A lysine at the end of a helix stands out in this site on antibiotic biosynthesis monooxygenase, offering a binder its charge, its long aliphatic stem and its backbone. Charged and hydrophobic helix residues lie nearby, along with an exposed strand. None of the binders here was made or assayed, so all structures and outcomes are predictions.

Target sequence: MTTQTVEYIRYRIPEEQSAEFLSAYTRAAALLAAAPQCVDYELARCEEDFEHYVLRITWTSTEDHLEGFRKSELFEDFLAEIRPFIPSIEEMRHYKPTTVRGTGSAVPTLYAWAGGAEAFARLTTVFYEKVLADELLAPVFAGLDPEHAEHVALWLAEVFGGPPGYSETQGGHGHMVAKHMGRNITEAQRRRWVNLIQDAADEADLPTDAEFRSAFLAYVEWGTRLAVYFSGPDAKPPAEQPVPKWTWGAAPPYQG

Starting minibinder, 64 residues: GDELYSPYTEDDEGDILAFMERIAKKFDLSDPDNQEYFRSVLGFYYPNNPELAERIMQEVLRRQ

Here is the predicted structure of the unmutated complex.
Amino acid sequence: MTTQTVEYIRYRIPEEQSAEFLSAYTRAAALLAAAPQCVDYELARCEEDFEHYVLRITWTSTEDHLEGFRKSELFEDFLAEIRPFIPSIEEMRHYKPTTVRGTGSAVPTLYAWAGGAEAFARLTTVFYEKVLADELLAPVFAGLDPEHAEHVALWLAEVFGGPPGYSETQGGHGHMVAKHMGRNITEAQRRRWVNLIQDAADEADLPTDAEFRSAFLAYVEWGTRLAVYFSGPDAKPPAEQPVPKWTWGAAPPYQG
Amino acid sequence: GDELYSPYTEDDEGDILAFMERIAKKFDLSDPDNQEYFRSVLGFYYPNNPELAERIMQEVLRRQ
Repeated sequence: MTTQTVEYIRYRIPEEQSAEFLSAYTRAAALLAAAPQCVDYELARCEEDFEHYVLRITWTSTEDHLEGFRKSELFEDFLAEIRPFIPSIEEMRHYKPTTVRGTGSAVPTLYAWAGGAEAFARLTTVFYEKVLADELLAPVFAGLDPEHAEHVALWLAEVFGGPPGYSETQGGHGHMVAKHMGRNITEAQRRRWVNLIQDAADEADLPTDAEFRSAFLAYVEWGTRLAVYFSGPDAKPPAEQPVPKWTWGAAPPYQG
Repeated sequence: GDELYSPYTEDDEGDILAFMERIAKKFDLSDPDNQEYFRSVLGFYYPNNPELAERIMQEVLRRQ
């Protein structure tokens, strides 16, 4: 459940003031960008009536917005930048996101781009053959459950935007963490694992475009660093949380 | 105007007054353009309660 709220502010701006309005909002946007309560924002112009604009701001919560930002020096500076246009506001309301949200097919998930479940099954089959043959990693993975490669394929598929197969059949995030606890994984083992899965991606014919491989490697680097942490003596079980969801861009901050 | 929704109520009056006083330190409120600006900011907080907005404005002016 998110605490976030979305604010929509609608303006009516005469067309002769459009350039000044956009210039003012370019400056005002810097104050939104500086605000710790602001997640993101977008100013859009109505195509059906060029005098109408809507500003969409996602806030960390309604309280953070109204008690934090709206009473802050950043808000003072924000108002000053848009001073001539404050009377032009026609609507200003908060909306709580519902569960009806998602992405369409215009930008595929990393899962779909990779080739779906079959691609991840090929990847993990090739990968664990390399792992079990590797002098450094084989001892760590000796005695693996014969279904281990399939379970990792379910995990990666879910992480990259595929079906929730790992969450529904394997115990979700908590089970993945538990499999690492007490193993005392070293940095050398982590780096070898990262190198081998990249080699496996090549052999399994996963896409080679820079966009996919950079997103894939970024998840692998992030995930393996957490695995090292949870494998060590200082690890504390994380709060209950879903399997992470990874996209083409930078990862969101870890929710632990 | 009367079509805008604002979540601020009379319970927030003290906090809004404090905010307006803070920004008032940076303005010459004997200038009517600056008074108009301040009233538009108060209208942002209280678009449907002009009496409260004006009460806060008068208090800001008295305290300047």

Every replacement was made in the binder, on the current lead, meaning the best design up to that point.

## Design 1: Phe19 to Ile

With Phe19 changed to Ile, the modelled complex strengthened, and this design became the current lead. In the binder's first helix, Phe19 had rested against target Lys71, Phe75, Glu76 and Leu79, whereas Ile reached only Lys71. Binder Tyr5 gained a backbone hydrogen bond with target Met92, so the smaller side chain may have let the binder settle better against the strand.

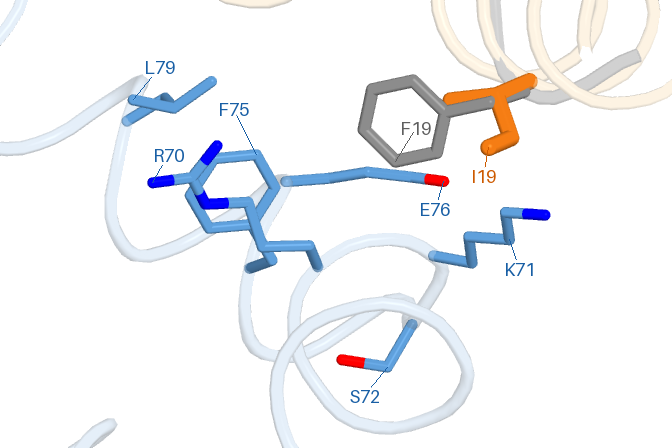
Phe19 to Ile, with the old side chain gray, the new one orange, and target residues including Lys71, Phe75, Glu76 and Leu79 blue. In every panel, a dashed line is a polar contact in that particular model; the description keeps to bonds found in a majority of the models.

## Design 2: Tyr45 to Ile

The Tyr45 to Ile design was predicted to perform far worse than the current lead. From the second helix, Tyr45 had hydrogen-bonded to the backbone of target Arg70 and leaned on Phe75. Ile lacks both hydroxyl and ring, which may be why the binder could not be placed reliably.

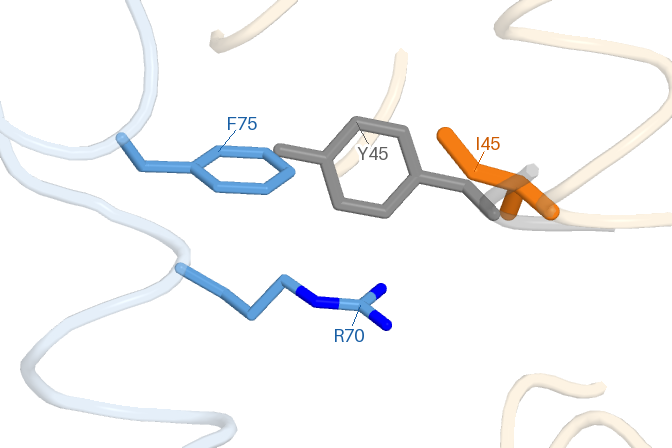
Tyr45 to Ile beside target Arg70 and Phe75.

## Design 3: Ile23 to Met

Ile23 to Met was computed to enhance affinity and was carried forward. Both first-helix side chains lay against target Glu76, and the bond between binder Tyr5 and target Met92 disappeared. Flexible Met may fit better, but the contacts did not explain the gain.

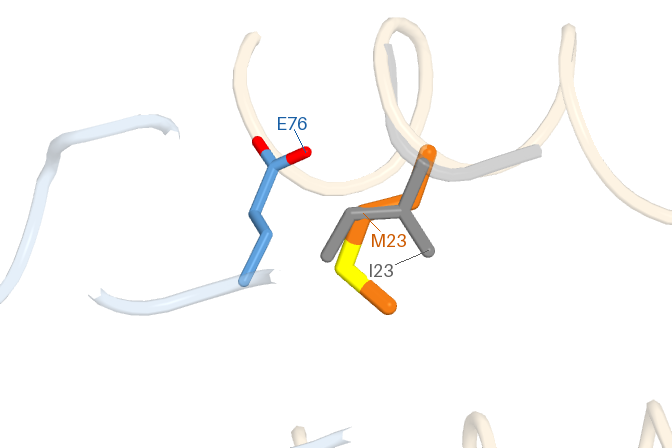
Ile23 to Met beside target Glu76.

## Design 4: Leu4 to Phe

Leu4 to Phe left predicted binding about as it was and was not kept. In the binder's N-terminal loop, Leu4 had touched target Ile89, Glu90 and Glu91, while Phe met only Glu90. The larger ring apparently offered no advantage along the strand.

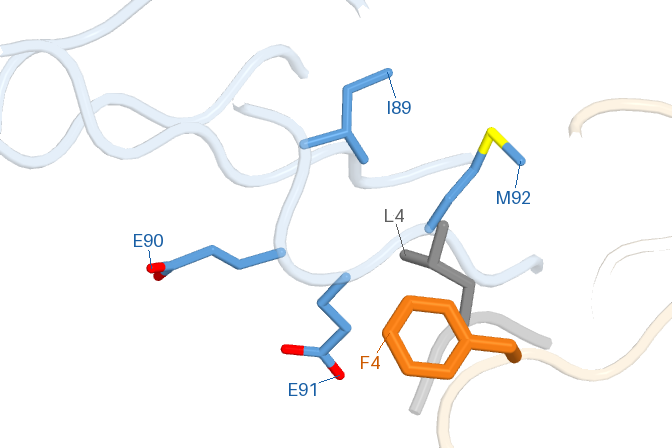
Leu4 to Phe along target Ile89 through Met92.

## Design 5: Leu4 to Met, Tyr8 to Trp

For Leu4 to Met with Tyr8 to Trp, the computed result was a loss relative to the current lead. Met4 shifted to target Met92. Further along the loop, Trp8 kept the packing against target Leu66, Arg70 and Lys71, but traded a hydrogen bond to the Leu66 backbone for one to Glu67. Binder Phe44 gained contacts, while binder Asp12 lost its salt bridge with target Lys71. Neither replacement could be blamed alone.

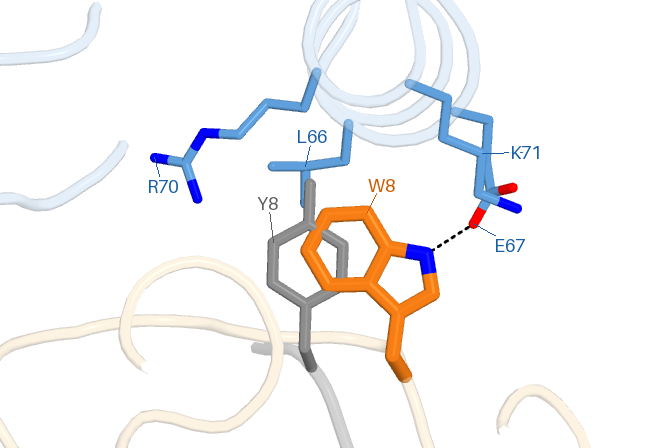
Tyr8 to Trp among target Leu66, Glu67, Arg70 and Lys71.

## Design 6: Ile19 to Val

Ile19 to Val was assessed, and the predicted verdict was neutral, so Ile stayed. Val still met target Lys71 and also touched Glu76, suggesting that either compact, branched side chain suits this spot.

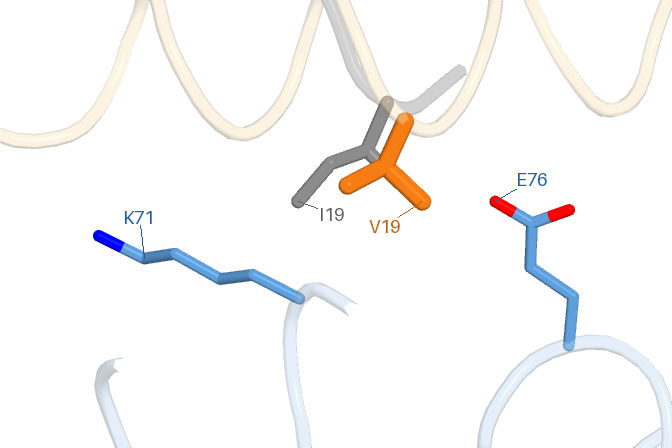
Ile19 to Val beside target Lys71 and Glu76.

## Design 7: Asp33 to Ile

Owing to the Asp33 to Ile replacement, the modelled complex weakened. This second-helix position bonded to target Arg83 through its backbone in both designs, leaving the loss unexplained by contacts. Asp may be better suited to the arginine's positive surroundings.

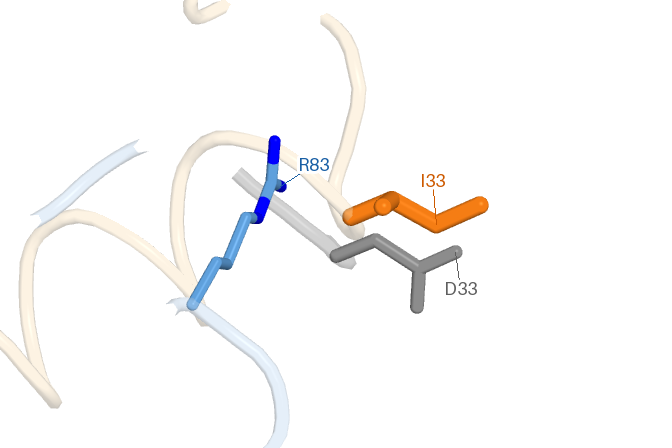
Asp33 to Ile beside target Arg83.

## Design 8: Asp2 to Lys, Ser40 to Gln

The design combining Asp2 to Lys and Ser40 to Gln was predicted to outperform the current lead and took its place. Asp2 had made no lasting contact, but Lys hydrogen-bonded to the backbone of target Pro87 and lay against Glu90. Ser40 had only grazed target Ile86, while the longer Gln rested on Pro87.

Binder Glu3 and Tyr5 also gained backbone hydrogen bonds with target Glu90 and Met92, respectively. A positive charge plausibly suits this glutamate-bearing strand, though the two replacements were not assessed separately.

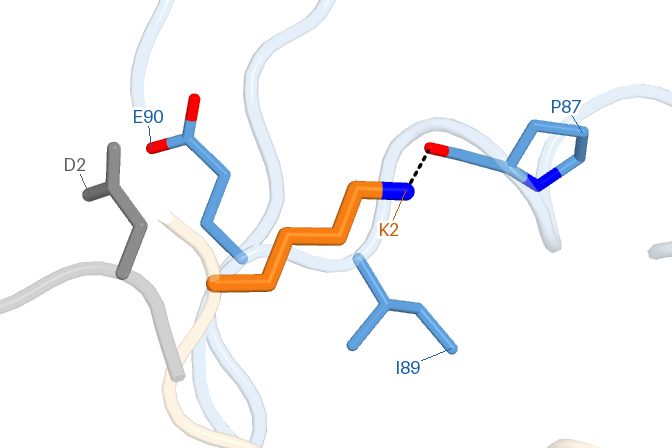
Asp2 to Lys near target Pro87, Ile89 and Glu90.

## Design 9: Val41 to Met

Val41 to Met reduced predicted affinity. Both second-helix residues touched target Leu79, but binder Tyr45 lost its packing against target Phe75. The longer chain may have disturbed that neighbour, outweighing new contacts from binder Lys2 and Arg22 to target Ile89 and Glu73.

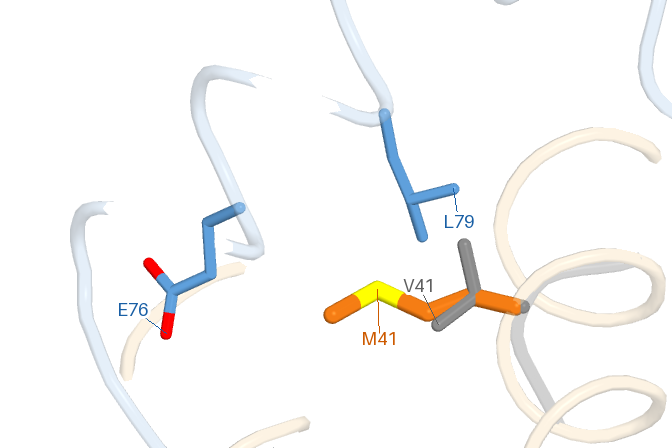
Val41 to Met near target Glu76 and Leu79.

## Design 10: Arg22 to Tyr

Arg22 to Tyr greatly weakened predicted binding. From the first helix, Arg22 had hydrogen-bonded to the backbone of target Lys71, rested on Glu73 and formed a salt bridge with Glu76. The Tyr design had no dependable binding geometry, probably because a neutral ring cannot serve this acidic patch as Arg did.

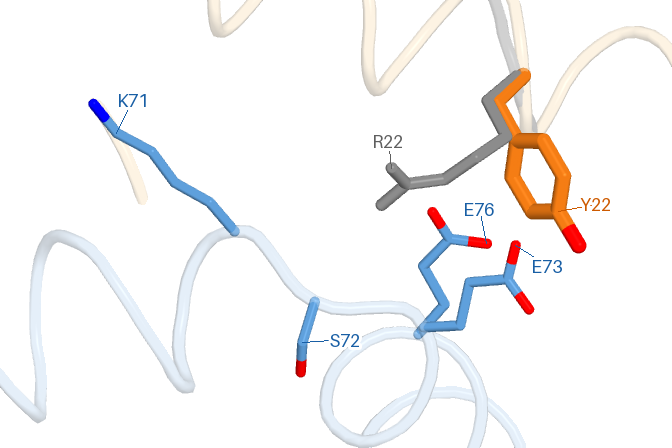
Arg22 to Tyr, overlaid on the earlier pose, near target Lys71, Glu73 and Glu76.

## Design 11: Leu4 to Phe, Asn34 to His

For Leu4 to Phe with Asn34 to His, the predicted result was a large loss. Phe4 kept target Ile89 but exchanged Glu91 for Met92. Asn34 had hydrogen-bonded to target Arg83, which His only brushed, and binder Tyr37 and Gln40 came away from target Ile86 and Pro87. Since Phe4 had been neutral on an earlier lead, His34 was the likelier cause, but it was never isolated.

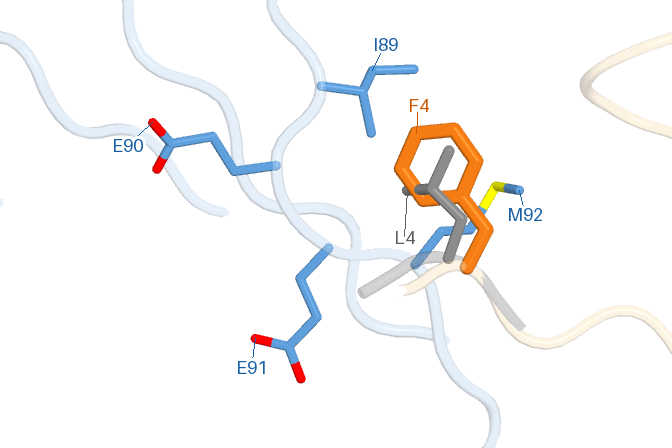
Leu4 to Phe beside target Ile89, Glu90, Glu91 and Met92.

## Design 12: Lys2 to Ser, Met23 to Leu

Lys2 to Ser and Met23 to Leu were assessed together, and the computed verdict was a loss. Ser2 gave up target Pro87 and Glu90, and binder Glu3 lost its backbone bond to Glu90. Leu23 still lay against target Glu76. A looser hold on the strand seemed likely, although Leu23 may have contributed.

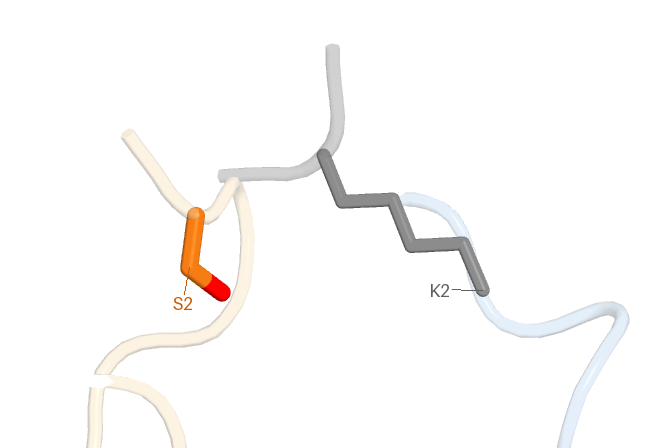
Lys2 to Ser, with the old binder overlaid on the new pose and no target residue near enough to draw.

## Design 13: Ile16 to Asp

With Ile16 changed to Asp, the modelled complex weakened sharply. Ile16 had made only glancing contact with target Lys71, too little to explain why no reliable placement emerged. It may support the binder's own fold, where a charge would be poorly tolerated.

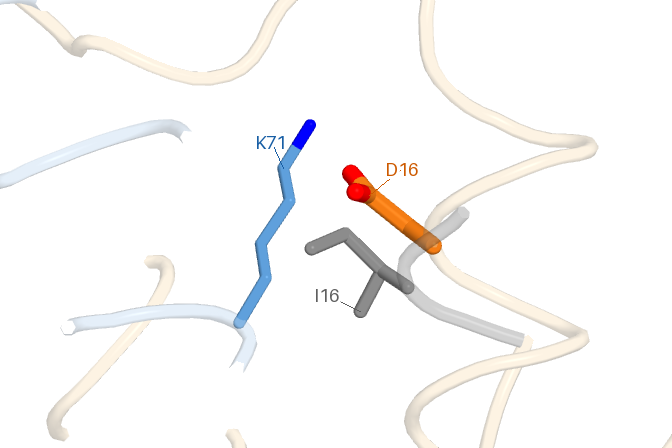
Ile16 to Asp, overlaid on the earlier pose, near target Lys71.

## Design 14: Tyr45 to Glu

The Tyr45 to Glu design was predicted to perform worse than the current lead. Glu formed a salt bridge with target Arg70 but surrendered the bond to its backbone and the packing against Phe75. Taken with the Ile result, this suggested that neither charge nor hydrophobicity alone replaces Tyr.

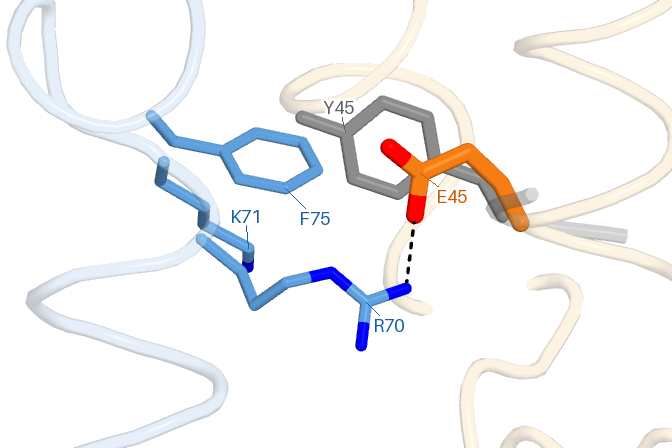
Tyr45 to Glu near target Arg70, Lys71 and Phe75.

## Design 15: Met23 to Lys

Met23 to Lys lowered computed affinity. Despite its complementary charge, Lys scarcely reached target Glu76, against which Met had nestled. New contacts from binder Leu4 and Arg22 did not compensate. Fit seemed to matter more than charge here.

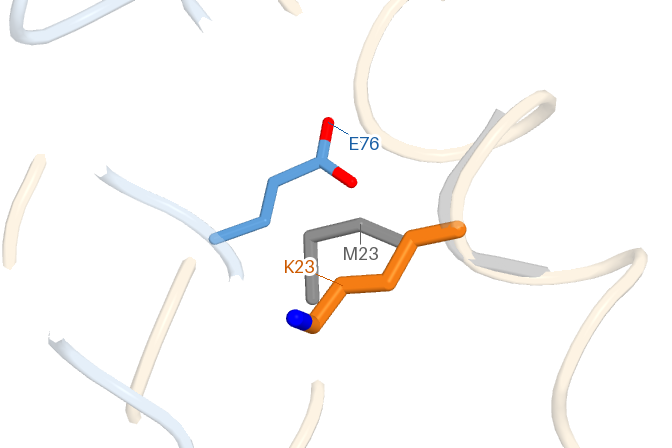
Met23 to Lys beside target Glu76.

## Design 16: Tyr8 to Leu, Asp33 to Tyr

Tyr8 to Leu with Asp33 to Tyr severely weakened predicted binding, leaving no trustworthy arrangement of the complex. Tyr8 had bonded to the backbone of target Leu66 and contacted Leu66, Arg70 and Lys71, while the Asp33 backbone had held target Arg83. Losing the ring and hydroxyl, the acid, or both could have been responsible.

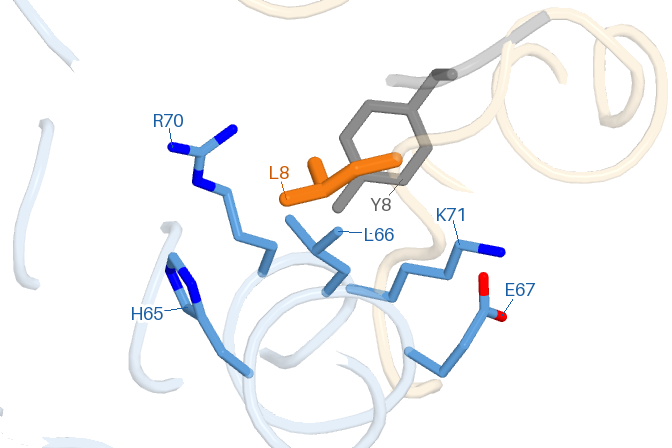
Tyr8 to Leu, overlaid on the earlier pose, near target Leu66, Arg70 and Lys71.

## Design 17: Ile19 to Arg, Tyr45 to Leu

For Ile19 to Arg with Tyr45 to Leu, the computed result was a large loss, and the binder's placement was uncertain. Arg brought positive charge to a position that had touched target Lys71, and Leu lacked the hydroxyl and ring suited to target Arg70 and Phe75. Either could have hurt.

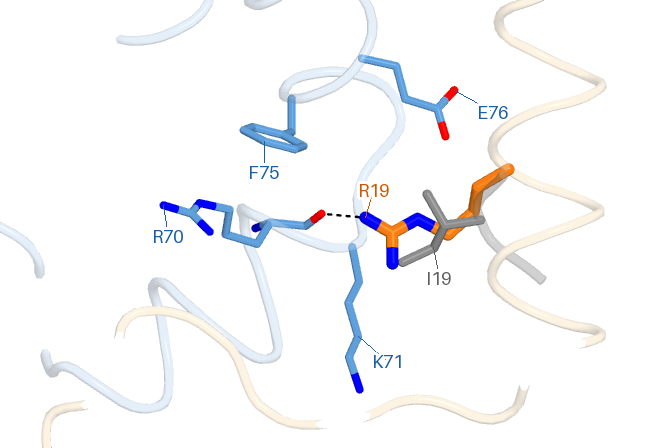
Ile19 to Arg near target Arg70, Lys71, Phe75 and Glu76.

## Design 18: Asp12 to His

Asp12 to His was assessed, and the predicted verdict was a loss. Asp12, in the first helix, had formed a salt bridge with target Lys71 despite sitting near Glu67. His only skimmed both, and binder Tyr8 and Asp15 stopped packing against that lysine. The bridge was apparently worth the nearby repulsion.

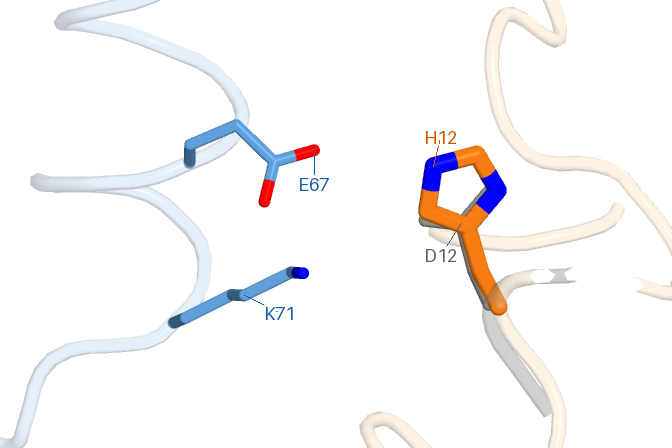
Asp12 to His near target Glu67 and Lys71.

## The best design and what the target favors

Design 8 was the best overall, predicted to bind far better than the start and with a confidently modelled interface. It carried Asp2 to Lys, Phe19 to Ile, Ile23 to Met and Ser40 to Gln.

Final sequence: GKELYSPYTEDDEGDILAIMERMAKKFDLSDPDNQEYFRQVLGFYYPNNPELAERIMQEVLRRQ

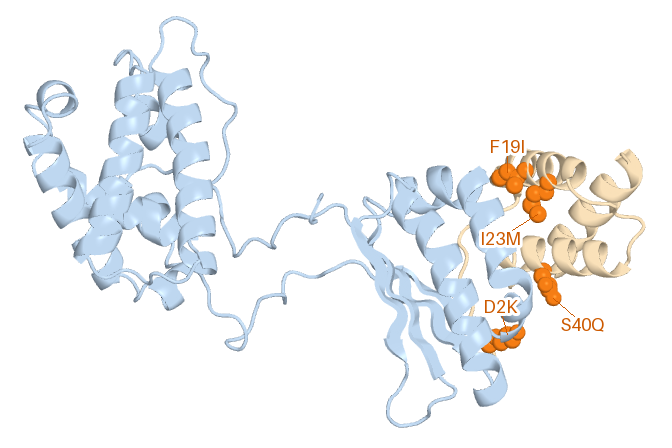
The final complex, with the target pale blue, the binder pale orange and side chains that differ from the start as orange spheres.

The predictions favored surrounding target Lys71 with acids at binder positions 12 and 15, a compact Ile or Val at 19, and Arg22 bonded to its backbone. Target Glu76 was best served by packing from binder Met23, with salt bridges from Arg22 and Lys26. Binder Tyr8 and Tyr45 each combined packing with a hydrogen bond to the target backbone.

Along the target strand, the models favored backbone pairing by binder Glu3 and Tyr5, with Lys2 and Gln40 reaching the adjacent target Pro87. Binder Asp33, Asn34 and Tyr37 held target Arg83, while binder Val41 and Phe44 covered the hydrophobic surface of target Phe75, Leu79, Ile89 and Met92.

The predictions argued against replacing binder Arg22 or Tyr45, removing the acids at 12 or 33, putting Asp at 16 or Lys at 23, and lengthening Val41 to Met. Replacing Tyr8 or Asn34 also looked risky, though that evidence came only from paired replacements.